A serine at the start of a helix, flanked by an aspartate and a second serine, forms a polar landmark in an otherwise largely hydrophobic site on the target, an anti-sigma factor antagonist. The mutants compared here derive from a 93-residue minibinder. All structures and binding outcomes are predicted by a model, and none is measured.

Target sequence: MHTSVEQDNGRAVVKLSGRFDFNSHREFRAAYENLLGRGDLKEFVVDLGGVDYLDSSALGMLLLLRDKVALENKAVSLANCQGNVRQVLDIANFGKLFKIS

Starting binder: MRPSAARAIIRLAERYIKILEAIAKEKEGEEMKHYSIKVVILLFENIIERLKKHGRVLRAQIRLLESFLRNPRLSDPRVQFIIQDIYDAVKAN

Predicted structure:
């Protein structure tokens, strides 16, 4: 899995590409870890548009991020969720926890 | 599936959610295990909702259960048993 981070007007966008599974946890944490605790950031977006596979481990990692960001009274949204990725998020009820687009 | 089978699976999953909540609390110090169990709880809630509304589960729900079963090191043996039990019940029907 590959990650990139874009920042725009208080918004951090973590873009993911490839397989989002257990082997991705170090790369995913490394992408967002230094964005935590920053007063200039208001919200987080995880862009899943480049993700072609997402499993149960990835769902857990997204929940973990959501809770870490919530400690700072900030929110995480999930963007560009299509195909199988969107289906997995829907059957895990993630729409109740995240704004999904 | 038969309405009686759906009701039995619903009742079993509801009981398991309570047990999973307790295990998740025990695992608060093990982040990946803790959040893996929370995802299982969400999946079981969705399965219950689907069974109540439509009397059957989706193939994608079965595949997600299989994904959990393939990753045993992310959970507790009790959680693996619970997932396997629900999986077997939905597959049999």
């Amino acid at each position: 899995m590959h990650t990139s981070v874009e920042q725009d007007n208080g918004r951090a966008v973590v873009k993911l590409s490839g397989r989002f599974d257990f082997n991705s946890h170090r790369e995913f944490r490394a992408a967002y870890e230094n964005l935590l605790g920053r007063g200039d950031l208001k919200e987080f977006v995880v862009d899943l548009g480049g993700v072609d596979y997402l499993d149960s481990s990835a769902l857990g990692m997204l929940l973990l991020l959501r809770d870490k960001v919530a400690l700072e009274n900030k929110a995480v949204s999930l963007a560009n969720c299509q195909g199988n990725v969107r289906q997995v998020l829907d059957i895990a009820n993630f729409g109740k926890l995240f704004k999904i687009s | 599936m038969r309405p009686s089978a759906a009701r039995a699976i619903i009742r079993l999953a509801e009981r398991y959610i309570k047990i999973l909540e307790a295990i998740a609390k025990e695992k608060e110090g093990e982040e990946m295990k803790h959040y893996s169990i929370k995802v299982v709880i969400l999946l079981f809630e969705n399965i219950i909702e689907r069974l109540k509304k439509h009397g059957r589960v989706l193939r994608a729900q079965i595949r997600l259960l299989e994904s959990f079963l393939r990753n045993p090191r992310l959970s507790d043996p009790r959680v693996q048993f619970i997932i396997q039990d629900i999986y077997d019940a939905v597959k049999a029907n």

Carrying V39I, the modelled complex appears about as stable as the starting one, which is retained. In binder helix 2, isoleucine keeps valine's contacts with target Leu59 and Leu63 and also reaches Phe94, but two salt bridges disappear elsewhere.

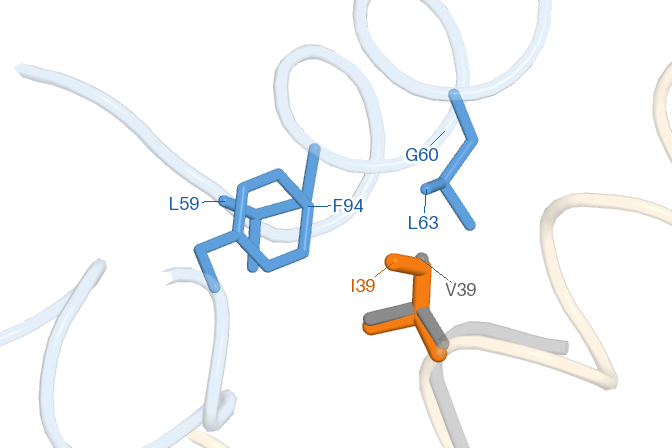
V39I near target Leu59, Leu63 and Phe94, with the old side chain gray, the new one orange and target residues blue. These views use one predicted model apiece and draw its polar contacts as dashes; the discussion ignores those that don't recur across predictions.

Given E31Y, K38N and N71Y, binding is expected to diminish. The binder's new loop residue Tyr71 meets target Phe22 and hydrogen-bonds to Asp55, but the other substitutions remove salt bridges to target Lys68 and Asp67, perhaps outweighing that gain.

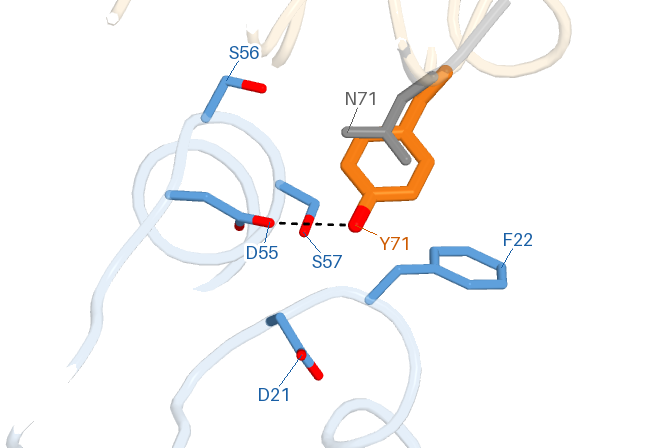
N71Y near target Phe22, Asp55 and Ser56.

With E49P, the binder is predicted to hold the target far more loosely. Binder Glu49 only grazes target Lys96, yet the mutant cannot be placed reliably. Proline lacks a backbone amide hydrogen and probably disrupts helix 2.

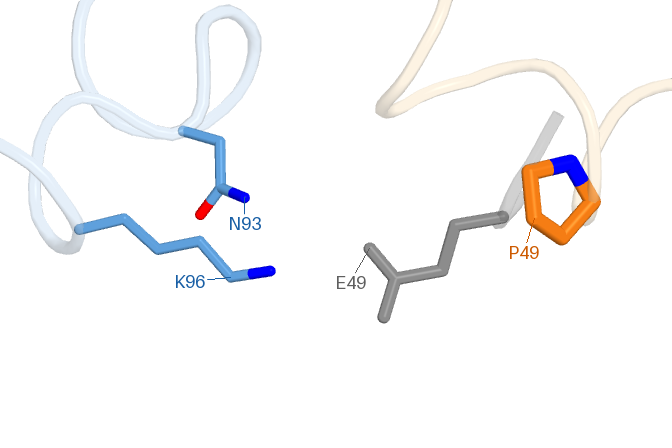
E49P near target Asn93 and Lys96.

Together, Y35W, K38L and S67N strongly disfavor predicted binding, leaving no dependable pose. Binder Tyr35 and Lys38 normally make polar bonds to target Asp67, while binder Ser67 hydrogen-bonds to target Ser56. Disturbing either anchor could be responsible.

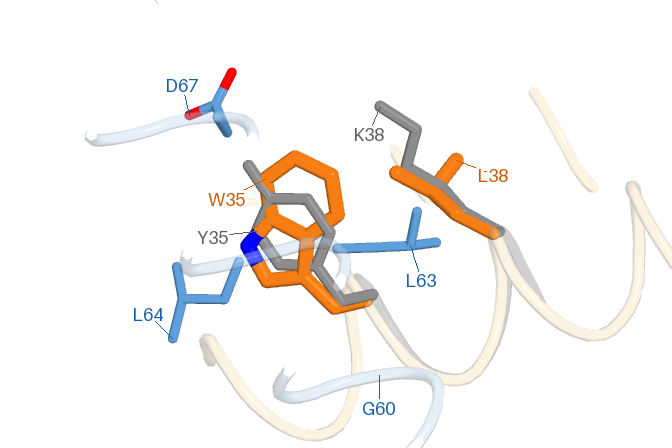
Y35W and K38L near target Leu63, Leu64 and Asp67.

If the binder is given L43K, N46L and R73I, it is expected to bind far worse. Its Leu46 gains contact with target Ala92 and Asn93, and its Ile73 with target Phe22, while position 43 stays peripheral. Binder Leu64, however, loses target Ser56 and Leu59.

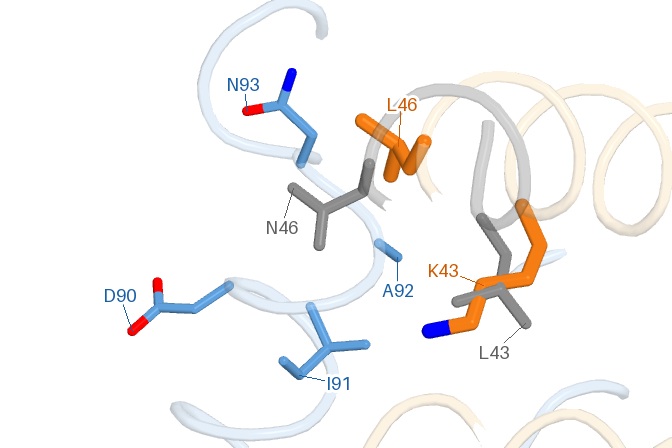
N46L and L43K near target Ile91, Ala92 and Asn93.

The L42G form is predicted to perform on a par with the best design so far and is not kept. Binder Leu42 only brushes target Leu63, Ala92, Phe94 and Leu97, so its side chain may contribute little.

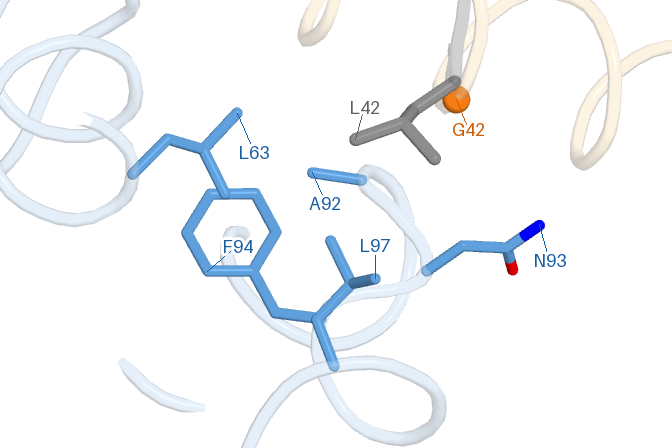
L42G near target Leu63, Phe94 and Leu97.

Carrying N46L alone, the modelled complex appears far less stable, so this substitution could account for the earlier triple mutant's decline. Leucine presses against target Ala92 and Asn93, where asparagine lightly touches Ile91 and Asn93, and the binder's Ala60 and Leu74 lose contacts. A polar amide may better suit the exposed backbone at this target helix's end.

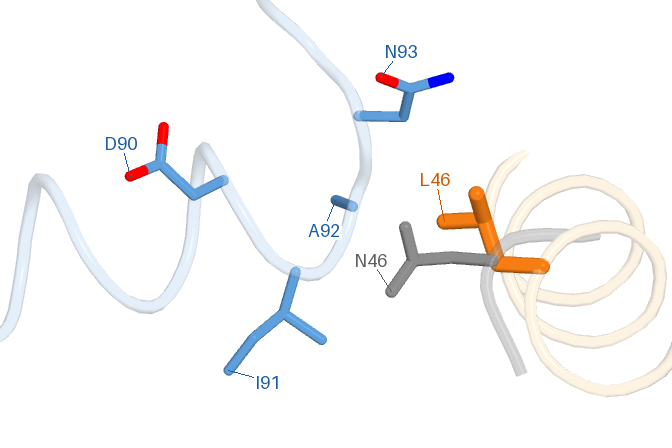
N46L near target Asp90, Ile91, Ala92 and Asn93.

Given V39H, the model expects greatly diminished binding and finds no convincing arrangement. Binder Val39 rests against target Leu59 and Leu63, a nonpolar surface that probably accommodates a bulkier, polar imidazole poorly.

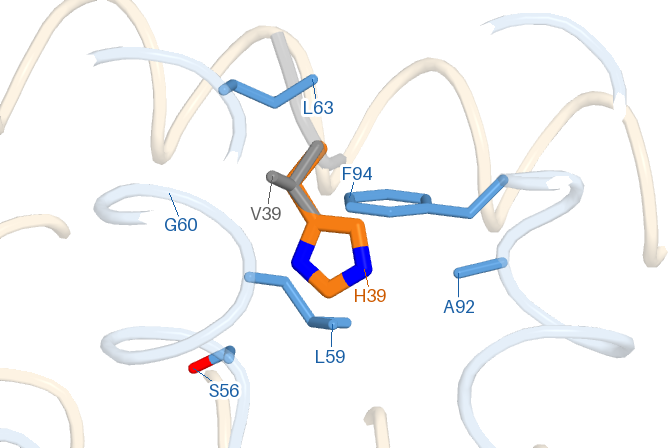
V39H near target Leu59, Leu63 and Phe94.

With Q61N, predicted binding is tighter, and this mutant becomes the best design so far. The shorter amide in binder helix 3 eases away from target Ile91, while binder Leu64 trades target Leu59 for Val88. The helix may seat more comfortably, though the contacts offer no clear explanation.

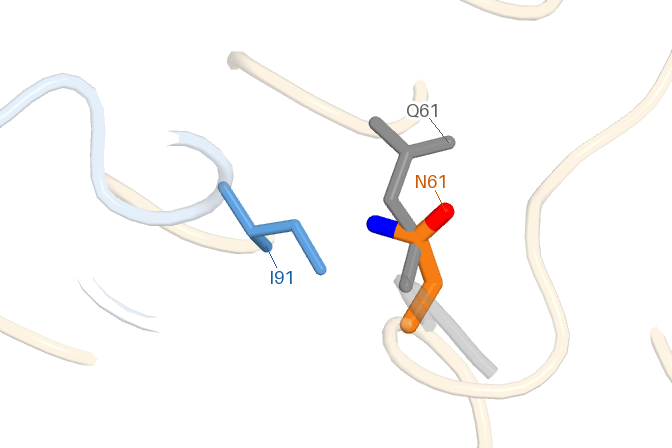
Q61N near target Ile91.

Added to that design, V39L, S67K and F68L strongly disfavor computed binding, and the pose becomes uncertain. Beforehand, binder Val39 touches target Leu59, and binder Ser67 and Phe68 both meet target Ser56. A long lysine may be unable to reproduce serine's close hydrogen bond, but its effect is not isolated.

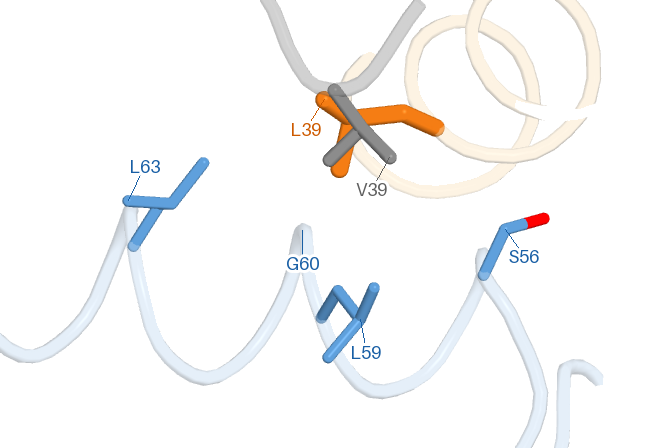
V39L near target Ser56, Leu59 and Leu63.

If the binder receives K38E, L58F and A60S, it is predicted to bind worse. Its position 60 shifts from target Gln87 to Ile91, and its Phe58 finds no lasting partner. Binder Glu38 also puts negative charge where lysine approaches target Asp67, which may be unfavorable.

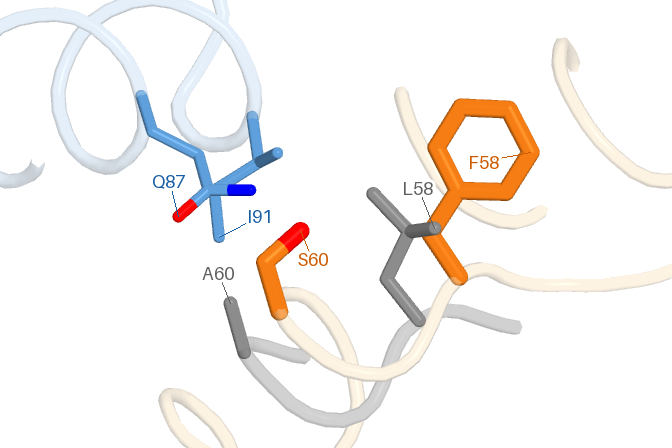
A60S and L58F near target Gln87 and Ile91.

Against the target, the F68L form performs far better in the prediction and is carried forward with Q61N. Like phenylalanine, leucine lies against target Ser56. Binder Met32 now reaches target Gly60, and binder Leu42 meets target Leu63 and Leu97, suggesting that less bulk on helix 3 lets helix 2 settle closer.

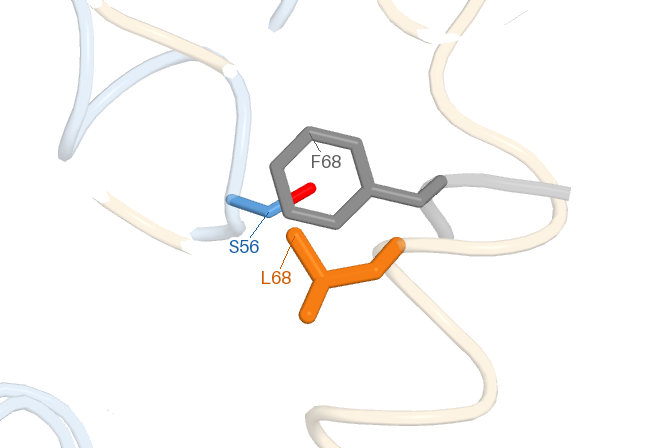
F68L near target Ser56.

Carrying E31P, L43A and R73Y, the modelled complex appears more stable still, and all three are kept. In the binder's loop, Tyr73 retains arginine's contact with target Phe22 and adds Ser57, plausibly benefiting from aromatic packing. Binder Pro31 still touches target Leu64 but gives up salt bridges to Arg29 and Lys68, while binder Ala43 remains marginal. Their separate contributions are unknown.

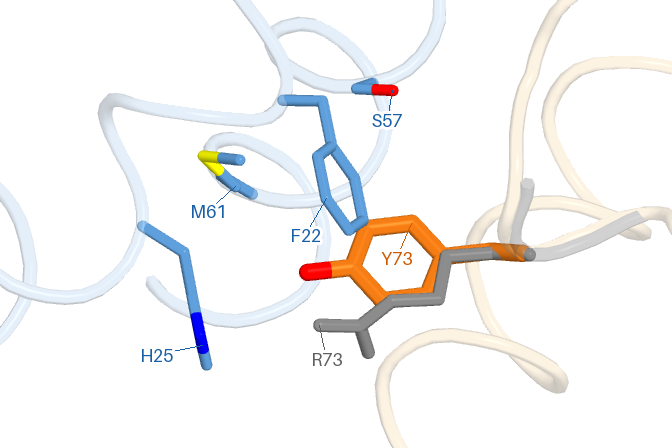
R73Y near target Phe22 and Ser57.

Given L42G, R56K and S67D, expected binding is essentially unaltered, and the mutant is set aside. Glycine gives up packing against target Phe94 and Leu97, and binder position 56 stays out of steady contact. The binder's Asp67 preserves hydrogen bonds to target Ser56, perhaps offsetting repulsion from nearby target Asp55.

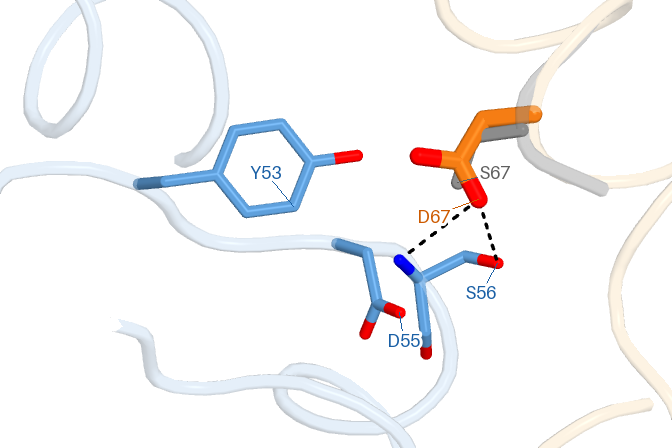
S67D near target Asp55 and Ser56.

With L58H, the binder is predicted to hold the target much as before, so leucine stays. Either loop residue merely skims target Ile91, and histidine also brushes Gln87, consistent with a position on the rim.

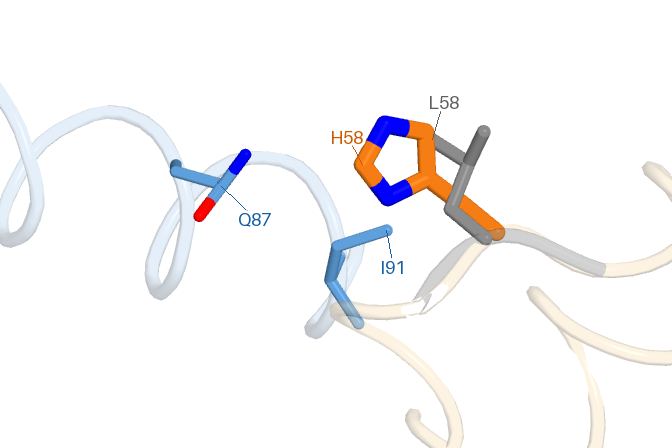
L58H near target Gln87 and Ile91.

Within the binding region, L42V, A43K and L68I strongly disfavor predicted binding. Binder Val42 keeps target Leu97 but loses Phe94, and binder Ile68 withdraws from target Ser56. Binder Lys43 hydrogen-bonds to the backbone of target Ile91, while binder Asn46 loses its contact there and its hydrogen bond to target Asn93. Since position 42 tolerates glycine, the other two substitutions seem likelier causes.

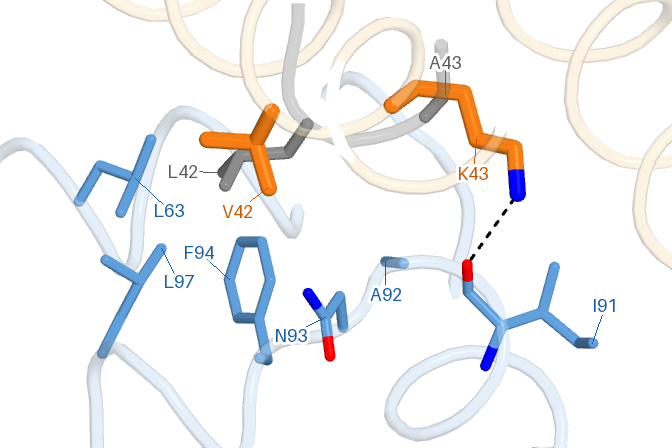
L42V and A43K near target Ile91, Phe94 and Leu97.

The best design overall carries E31P, L43A, Q61N, F68L and R73Y. It is predicted to bind far better than the starting binder, with a confidently modelled interface.

Final binder: MRPSAARAIIRLAERYIKILEAIAKEKEGEPMKHYSIKVVILAFENIIERLKKHGRVLRANIRLLESLLRNPYLSDPRVQFIIQDIYDAVKAN

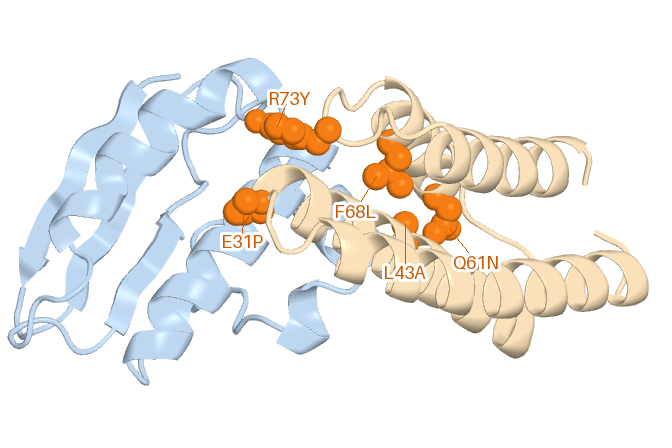
The final complex, with the target pale blue, the binder pale orange and side chains that differ from the start as orange spheres.

The predictions favor a binder whose helix 2 covers the target's nonpolar surface from Leu59 to Leu64, using Met32, Tyr35 and a valine or isoleucine at position 39. Polar anchors surround this patch: binder Tyr35 pairs with target Asp67, binder Asn46 with target Asn93, and binder Glu49 with target Lys96. On helix 3, the binder's Ala60, short Asn61 and Leu64 gather around target Ile91. Target Ser56 is best served by a small hydrogen-bonding residue at binder position 67 and by leucine in place of phenylalanine at 68. A loop tyrosine against target Phe22 is compatible with better predicted binding, and binder positions 42 and 58 allow some variation.

The predictions argue against histidine at binder position 39, leucine at 46 and proline at 49. With less certainty, because they occur only in combinations, they also discourage lysine at 43, asparagine or lysine at 67 and isoleucine at 68.